The target was the YbbR-like domain-containing protein of a Deltaproteobacteria bacterium.

Target sequence: MEVVVTFEEEQITRQFEQVEVRAKDFKGAYTVSPQSVAIRLSGPKSMVEKLRLTLENVYLNLKGMSAGEHSVALLFNLPPEVKVLEQKPQRFRVRITKPSE

Starting antibody Fv, with its heavy (H:) and light (L:) chains each numbered sequentially: VH: EVQLVESGGGLVQPGGSLRLSCAASGFTFSNGGMHWVRQAPGKGLEWVASIYPRIGKTSYADSVKGRFTISADTSKNTAYLQMNSLRAEDTAVYYCARTPEYVGELSEGDDYFPYWGQGTLVTVSS VL: DIQMTQSPSSLSASVGDRVTITCRASQSILDVLAWYQQKPGKAPKLLIYSASSLQSGVPSRFSGSRSGTDFTLTISSLQPEDFATYYCQQYEDLFTFGQGTKVEIK

Co-folded model of the target and the binder:
């Protein structure tokens, strides 16, 4: 009989107060309000301690949206071990002045 | 076919605890949000808690924050609501509700609820 | 905190009537609003999402519209099966339901 003992890495929590909110891969013209989001994350210390949130991690998808005003949800691309504990605000007001494509 | 089946309701004394379950089928569990919405007898609907299993994001109504914990087990396609420090005002039918399945790379959306279970009754008697 | 104020609280109408239910948001939510129907003893049923989009399987006599922060659910020709309570719900910032509008058939 084999006994497997697994040790979980220390879990830490980090608060990011003003993460810039931008559209990813959008060639049109737009504005967003608010321009930042507050995010609380948790996960393994090795993943979260020095984590930087960039456009690759936190973004908006405006593909296919017409000119005008929209309420748009935030998208995340994070390792599955990293969890989003809190997000404020939940949605972003986007005004598209020049649609893409 | 999408199905949501709540369980775990019952009678409990004030200050007690209860754990609700919502077993889900008919969709990719991680591709949407799971929510608890309650309705006190003769009253309207009140959102309680949400989890988005793909990113682990949780949210709570102020009335339950610190007392209730929502969680999910993706291997069992089940969401849970752990209710602690129960009060008489928590007496309600608790519905499990589900957002639409995500299209594309969406990992979180604060969506509407096309899918509902039939509810489970929680009675907190003084 | 976004508050949703429904009016009227209740109404009585005859089969065939045009019924209008209003929901007002305490701040701008654009079109991020849903409407639900609930019959006694049953779970809510989604009717409208994004203020005006009809959910699949919902009869075309139901429609939704927005003017600023005022949202309207309209039943163009009331049917006996439309006896229910109706709720609006914002999903712009977390979730808030209106207090409900009970529709009774005369």
């Amino acid at each position: 009989m084999e006994v497997v003992v697994t040790f979980e890495e220390e879990q830490i929590t980090r608060q990011f107060e003003q993460v810039e909110v931008r559209a990813k891969d959008f060639k049109g013209a737009y504005t967003v309000s608010p321009q930042s989001v507050a995010i609380r994350l948790s996960g393994p210390k090795s993943m979260v301690e020095k984590l930087r949130l960039t456009l690759e991690n936190v973004y908006l998808n405006l593909k296919g949206m017409s000119a005008g005003e929209h309420s748009v949800a935030l998208l995340f691309n994070l390792p599955p071990e990293v969890k989003v504990l809190e997000q404020k605000p939940q949605r972003f007001r986007v005004r598209i002045t020049k649609p893409s494509e | 076919e999408v199905q949501l089946v709540e369980s775990g309701g019952g009678l409990v004394q004030p200050g007690g605890s209860l754990r609700l379950s919502c077993a889900a089928s008919g969709f990719t569990f991680s591709n949407g949000g799971m929510h608890w919405v309650r309705q006190a007898p003769g009253k309207g609907l009140e959102w309680v808690a949400s989890i988005y299993p793909r990113i682990g994001k949780t949210s709570y109504a102020d009335s339950v924050k610190g007392r209730f914990t929502i969680s999910a087990d993706t291997s069992k396609n089940t969401a849970y609501l752990q209710m602690n420090s129960l009060r008489a005002e928590d007496t309600a039918v608790y519905y499990c509700a589900r957002t639409p399945e995500y299209v594309g790379e969406l990992s979180e959306g604060d969506d509407y609820f096309p899918y509902w279970g039939q509810g489970t009754l929680v009675t907190v008697s003084s | 905190d976004i508050q949703m104020t429904q009016s009227p609280s209740s109404l009585s109408a005859s089969v065939g009537d045009r019924v209008t239910i209003t929901c007002r948001a305490s701040q701008s939510i654009l079109d991020v609003l849903a409407w639900y129907q609930q019959k006694p003893g049953k779970a809510p049923k989604l009717l409208i999402y994004s203020a005006s989009s009809l959910q699949s399987g919902v009869p075309s006599r139901f429609s939704g519209s927005r003017s600023g922060t005022d949202f309207t659910l309209t039943i163009s020709s009331l049917q006996p099966e439309d006896f229910a309570t109706y709720y609006c719900q914002q999903y712009e910032d977390l979730f808030t339901f209106g207090q409900g509008t009970k529709v009774e058939i005369k």

Every structure and binding outcome described here came from computation rather than experiment.

## Step 1: H:T58L

In CDR-H2, H:Thr58 only grazed Val84 and Leu85 of the target (whose residues carry no prefix). The H:T58L mutation increased the binder's predicted affinity, and this design became the reference for subsequent comparison.

H:Leu58 and H:Gly56 took over backbone hydrogen bonding to Val84 from H:Ile55 and H:Lys57. H:Ile55 stopped packing on Val84, and the framework residue H:Lys65 gained a salt bridge to Glu86. Leucine probably helped indirectly, by changing how the loop aligned with the target strand.

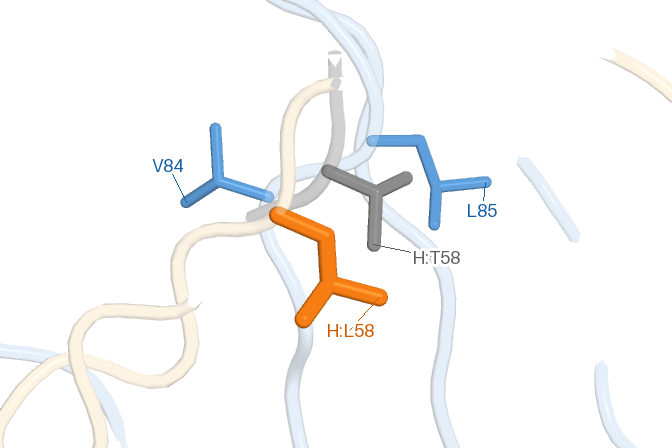
H:T58L beside Val84 and Leu85, with the old side chain in gray, the new one in orange and target residues in blue. Dashes in these pictures mark polar contacts in a single prediction; the text follows the consensus of the predictions, so the two can differ.

## Step 2: H:G56N + H:K57R + H:E105Y + H:L106Y

H:Gly56 bonded to the Val84 backbone, while H:Lys57 packed on Val84 and Gln87 and hydrogen-bonded to Gln87 and Gln90. In CDR-H3, H:Glu105 brushed Tyr59 and H:Leu106 rested on Asn61. Together, the mutations were expected to weaken binding.

The binder shifted. H:Tyr105 engaged Tyr59, Phe76 and Asn77, H:Tyr106 engaged Phe76 and Val84, and H:Arg57 bonded to the Leu85 backbone. H:Asn56 found no lasting partner, and the H:Leu58–Val84 and H:Lys65–Glu86 links disappeared. Losing the strand pairing may have outweighed the aromatic packing, though no single mutation could be blamed.

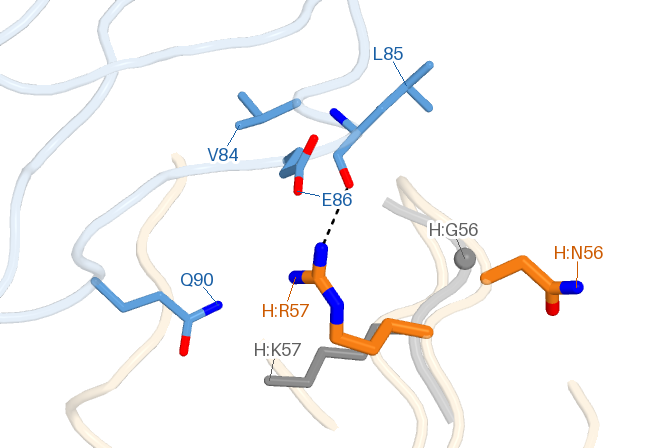
H:K57R and H:G56N near Val84, Leu85, Glu86 and Gln90, with the old binder superposed on the new pose.

## Step 3: L:D93S

L:Asp93, in CDR-L3, made only slight contact with Gln90. The predicted effect of L:D93S was much weaker binding.

Serine held no steady contact. H:Asp110 replaced H:Asp111 as the partner of Arg91, and the H:Gly56–Val84 and H:Lys65–Glu86 links were lost. These distant changes suggested that the aspartate helped position the binder.

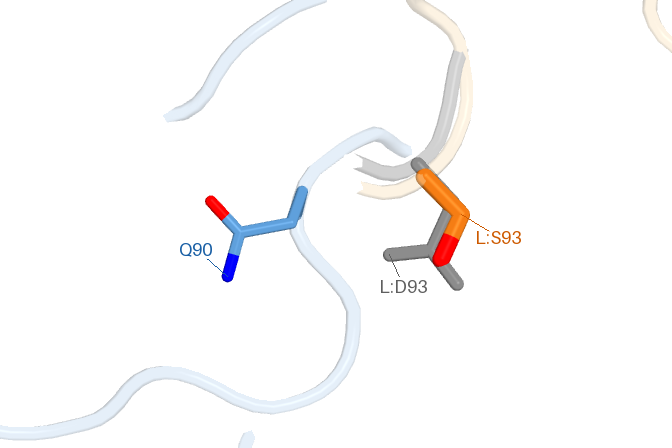
L:D93S beside Gln90.

## Step 4: L:L30Y

L:Leu30, in CDR-L1, packed against Glu69, His70, Ser71 and Arg93. L:L30Y made predicted binding far weaker.

The complex could no longer be modelled with confidence. The larger, rigid ring may have fitted poorly where leucine had lain.

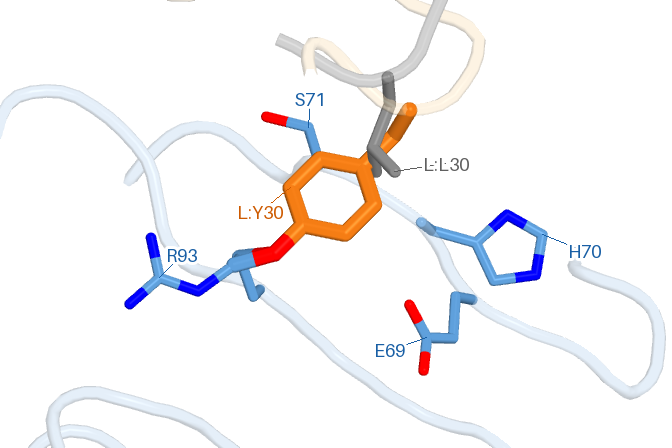
L:L30Y among Glu69, His70, Ser71 and Arg93.

## Step 5: L:S28K

L:Ser28, also in CDR-L1, hydrogen-bonded to Arg93. With L:S28K, binding was predicted to be comparable, and the reference was retained.

Lysine formed a salt bridge with Glu69 instead, and L:Val32 came to pack on Arg91. One polar interaction had apparently been traded for another of similar value.

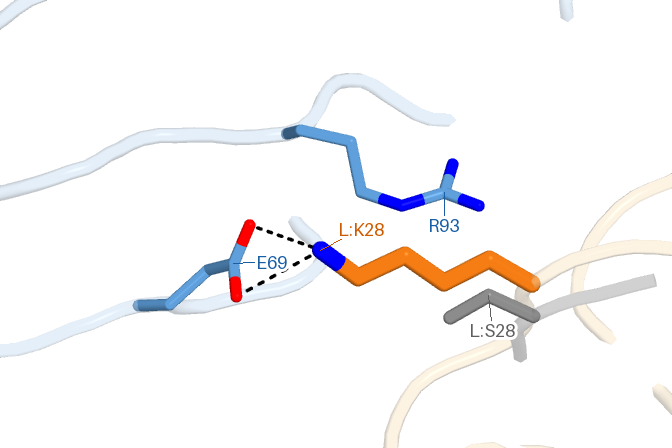
L:S28K near Glu69 and Arg93.

## Step 6: L:V32W

L:Val32, in CDR-L1, lay in marginal contact with Ser71 and Arg91. Against the reference, the computed outcome of L:V32W was strongly negative for binding.

No reliable pose emerged. Despite its light contact, valine may have occupied a space that could not readily accept a different shape.

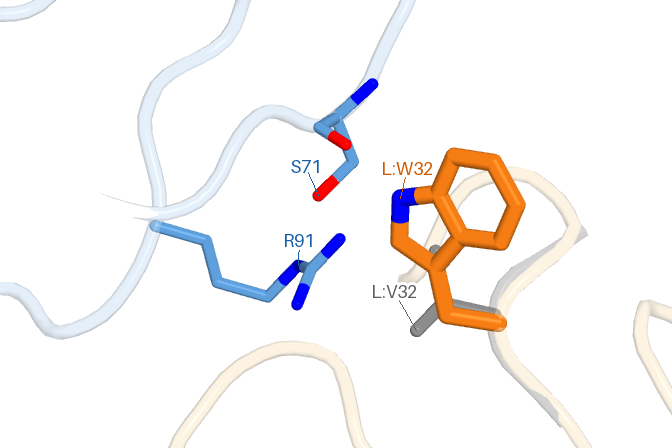
L:V32W near Ser71 and Arg91, with the variant superposed on the earlier pose.

## Step 7: L:L30E

L:L30E replaced the leucine lying against Glu69, His70, Ser71 and Arg93 with an acid. The change sharply decreased predicted affinity.

The binder's placement became uncertain. Although glutamate could in principle pair with Arg93, it would also approach Glu69. Together with the tyrosine result, this suggested a need for moderately sized aliphatic packing.

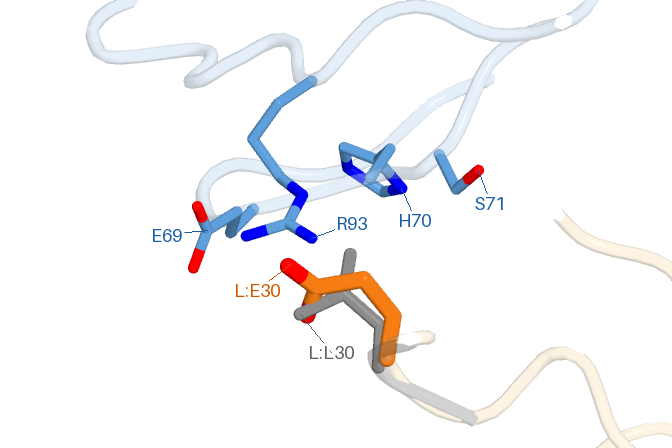
L:L30E among Glu69, His70, Ser71 and Arg93, with the variant superposed on the earlier pose.

## Step 8: H:L58W

H:Leu58 paired with Val84 through its backbone. H:L58W was expected to weaken binding severely.

No dependable binding arrangement was found. Tryptophan has the same backbone groups, so its bulk presumably kept the loop from settling against the strand.

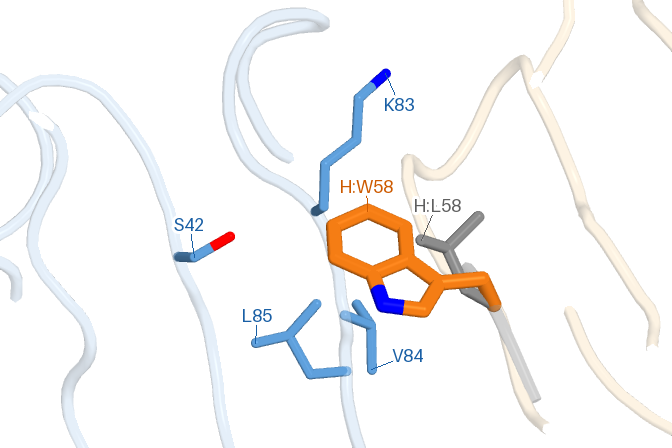
H:L58W near Ser42, Lys83, Val84 and Leu85, with the variant superposed on the earlier pose.

## Step 9: H:L58M

H:L58M exchanged the same Val84-bonded leucine for an unbranched residue of similar size. Its expected effect was weaker binding.

Methionine made no persistent contact. H:Ile55 packed on Val84 again, while the H:Gly56–Val84 and H:Lys65–Glu86 links vanished, partly undoing step 1. Leucine's particular shape therefore seemed to matter more than hydrophobicity alone.

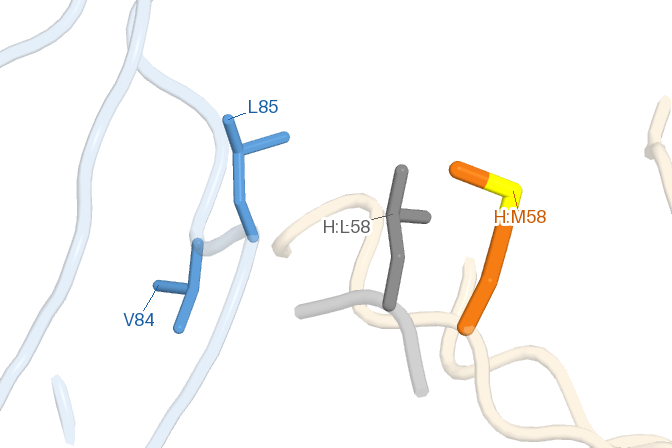
H:L58M beside Val84 and Leu85.

## Step 10: L:V32E

L:V32E put a negative charge in place of the valine that skimmed Ser71 and Arg91. It made modelled binding much weaker.

The nearby arginine offered a possible salt bridge, yet no trustworthy pose resulted. Since tryptophan had fared similarly, the position appeared to need a compact nonpolar residue, perhaps to support the loop.

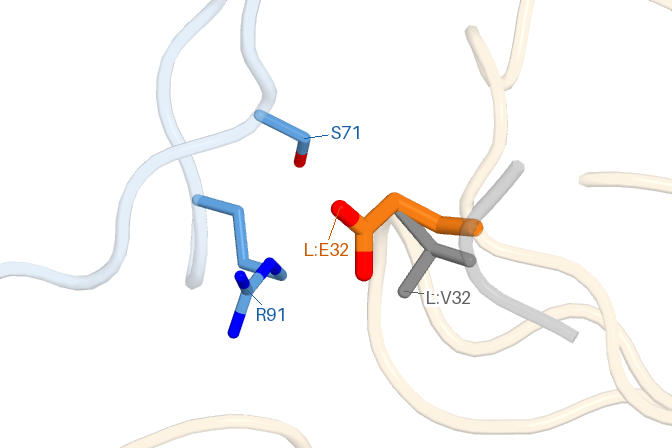
L:V32E near Ser71 and Arg91.

## Step 11: H:K57V

H:Lys57 lay against Val84 and Gln87, with hydrogen bonds to Gln87 and Gln90. With H:K57V, binding was predicted to be far poorer.

The complex had no well-defined pose. Valine lacks lysine's reach and its terminal amine, so it probably could not both cover Val84 and bond to the glutamines.

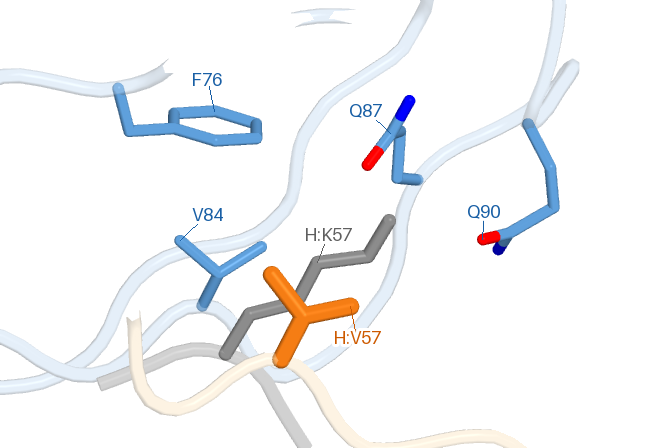
H:K57V near Phe76, Val84, Gln87 and Gln90.

## Step 12: L:I29Y

L:Ile29 had only a glancing contact with Arg93. Relative to the reference, L:I29Y was computed to be strongly unfavorable for binding.

The binder could not be placed reliably, which so minor a contact did not explain. This residue commonly points inward to anchor CDR-L1, so tyrosine may have distorted the loop carrying L:Leu30.

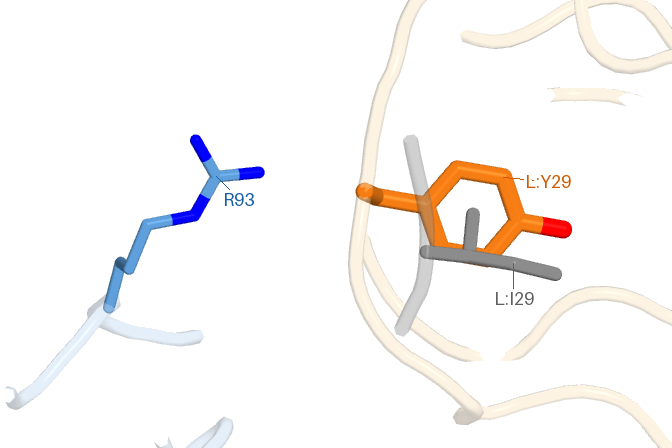
L:I29Y beside Arg93.

## Step 13: H:S30N + H:G56N + H:S107D + L:E92D

H:Ser30, in CDR-H1, had no regular target contact, H:Gly56 bonded to the Val84 backbone, and H:Ser107 grazed Leu75. L:Glu92, in CDR-L3, hydrogen-bonded to Ser71 and both packed and formed a salt bridge with Arg91. The combined change increased predicted affinity and became the new reference.

H:Asn56 kept the Val84 bond, added another to the Pro80 backbone and packed on Lys83. L:Asp92 preserved the Ser71 bond and the salt bridge, while H:Asn30 and H:Asp107 remained as uninvolved as their predecessors. H:Glu108 gained a hydrogen bond to Asn61, and the H:Lys65–Glu86 bridge lapsed. H:Asn56 was a plausible contributor, but its effect was not isolated, and it had lacked these contacts in step 2.

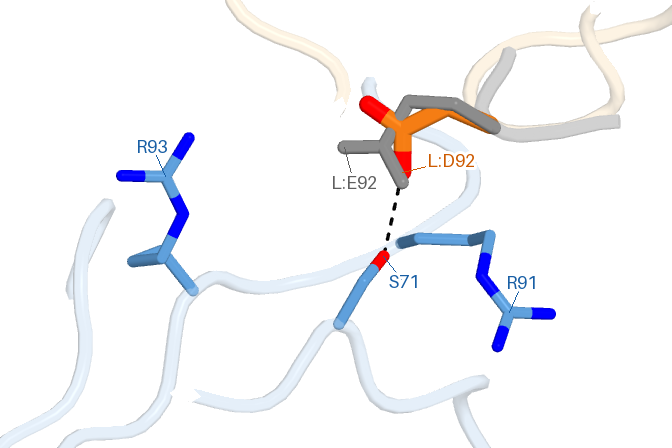
L:E92D near Ser71, Arg91 and Arg93.

## Step 14: L:D92T

L:Asp92 held Ser71 by a hydrogen bond and Arg91 by a salt bridge. L:D92T was expected to weaken binding greatly.

Threonine merely brushed Ser71, Gln90 and Arg91. Packing of L:Leu30 on Glu69 and of H:Leu106 on Asn61 was also lost. Glutamate and aspartate had both sustained the polar contacts, pointing to the carboxylate as the important feature.

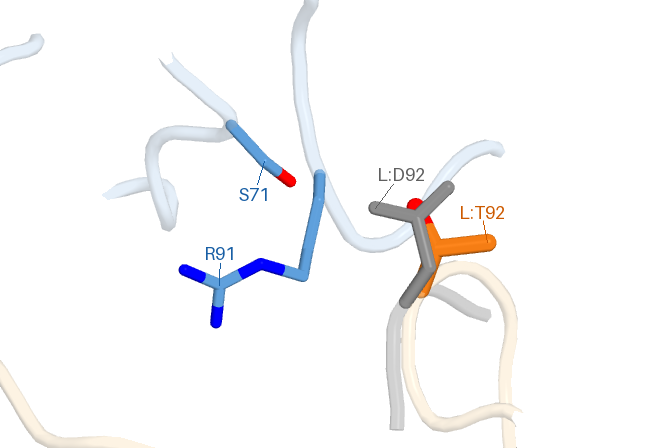
L:D92T beside Ser71 and Arg91.

## Step 15: H:D107V

H:Asp107, in CDR-H3, was only just in contact with Leu75. The predicted effect of H:D107V was weaker binding.

Valine came no further into contact with Leu75, and both H:Leu106 and H:Glu108 let go of Asn61. The branched nonpolar side chain may have altered the loop's conformation without gaining any packing in return.

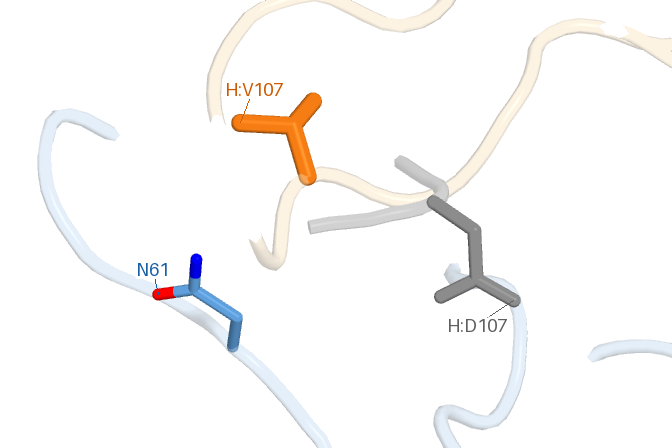
H:D107V near Asn61, with the old binder superposed on the new pose.

## Step 16: H:I55Y

H:Ile55, in CDR-H2, packed on Phe76. H:I55Y made predicted binding stronger and was carried forward as the reference.

Tyrosine covered both Leu75 and Phe76, and H:Asp107 now packed on Leu75 too. The broad aromatic ring probably buried this hydrophobic patch more completely than isoleucine had.

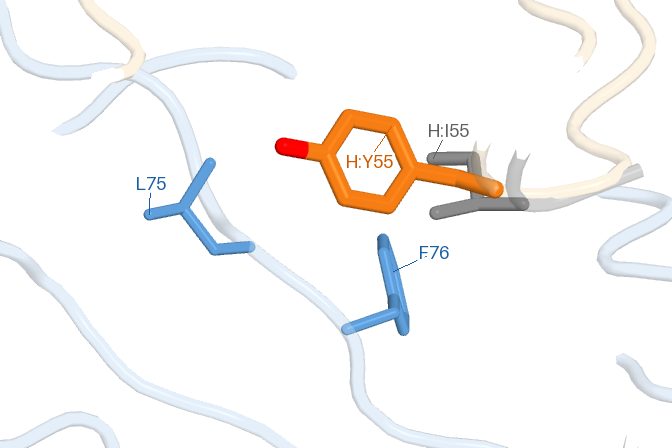
H:I55Y against Leu75 and Phe76.

## Step 17: L:D93L

L:D93L substituted a hydrophobic residue for the aspartate at the edge of Gln90. With this mutation, binding was expected to be far poorer.

Leucine did pack on Gln90, and H:Glu108 gained a hydrogen bond to the Ala73 backbone, so the contacts did not explain the decline. As with serine, the cost may have come from removing an aspartate that shaped CDR-L3 or complemented the positive charge around Arg91.

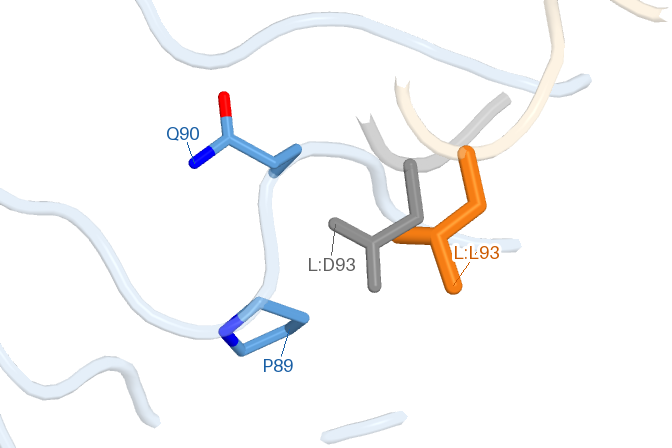
L:D93L near Pro89 and Gln90.

## Step 18: H:L58I + H:E108L + H:D111Y + L:L30S

H:Leu58 bonded to the Val84 backbone, H:Glu108 grazed Met65, H:Asp111 formed a salt bridge with Arg91, and L:Leu30 packed on Glu69, His70, Ser71 and Arg93. Against the reference, the computed outcome was strongly negative for binding.

No credible pose remained. The set removed a salt bridge and altered both leucines that had already proved sensitive, but the individual contributions could not be separated.

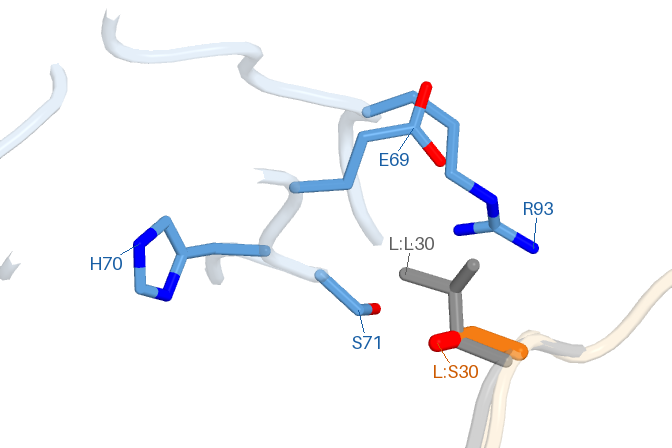
L:L30S among Glu69, His70, Ser71 and Arg93, with the variant superposed on the earlier pose.

## What the predictions favored

The best design was that of step 16, carrying H:S30N + H:I55Y + H:G56N + H:T58L + H:S107D + L:E92D. It had a confidently modelled interface and was predicted to bind far better than the starting design.

Final sequence: VH: EVQLVESGGGLVQPGGSLRLSCAASGFTFNNGGMHWVRQAPGKGLEWVASIYPRYNKLSYADSVKGRFTISADTSKNTAYLQMNSLRAEDTAVYYCARTPEYVGELDEGDDYFPYWGQGTLVTVSS VL: DIQMTQSPSSLSASVGDRVTITCRASQSILDVLAWYQQKPGKAPKLLIYSASSLQSGVPSRFSGSRSGTDFTLTISSLQPEDFATYYCQQYDDLFTFGQGTKVEIK

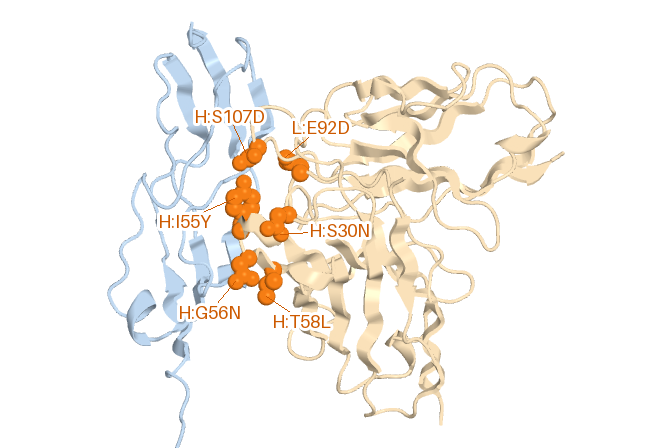
The whole final complex, with the target in pale blue, the binder in pale orange and side chains differing from the start as orange spheres.

On the heavy chain, the predictions favored backbone pairing of CDR-H2 with Val84, made by H:Asn56 and H:Leu58. Leucine outperformed threonine, methionine and tryptophan at H:58. The long, polar-tipped H:Lys57 covered Val84 and bonded to Gln87, while the aromatic H:Tyr55, alongside H:Asp107, covered the hydrophobic patch of Leu75 and Phe76. The H:Lys65–Glu86 salt bridge was present again in the final model.

On the light chain, they favored leucine at L:30 against Glu69, His70, Ser71 and Arg93, with L:Leu94 resting on Gln90. Acidic residues suited the target's arginines: in the final model L:Asp92 bonded to Ser71 and paired with Arg93, while H:Asp111 paired with Arg91. L:28 accepted either serine or lysine.

The predictions argued against bulky aromatics at L:29, L:30, L:32 and H:58, glutamate at L:30 or L:32, valine at H:57 or H:107, and loss of the acid at L:92 or L:93. L:Ile29, L:Val32 and L:Asp93 hardly touched the target, yet every replacement tried was predicted to be very costly, so light contact did not mean that a position was free to change.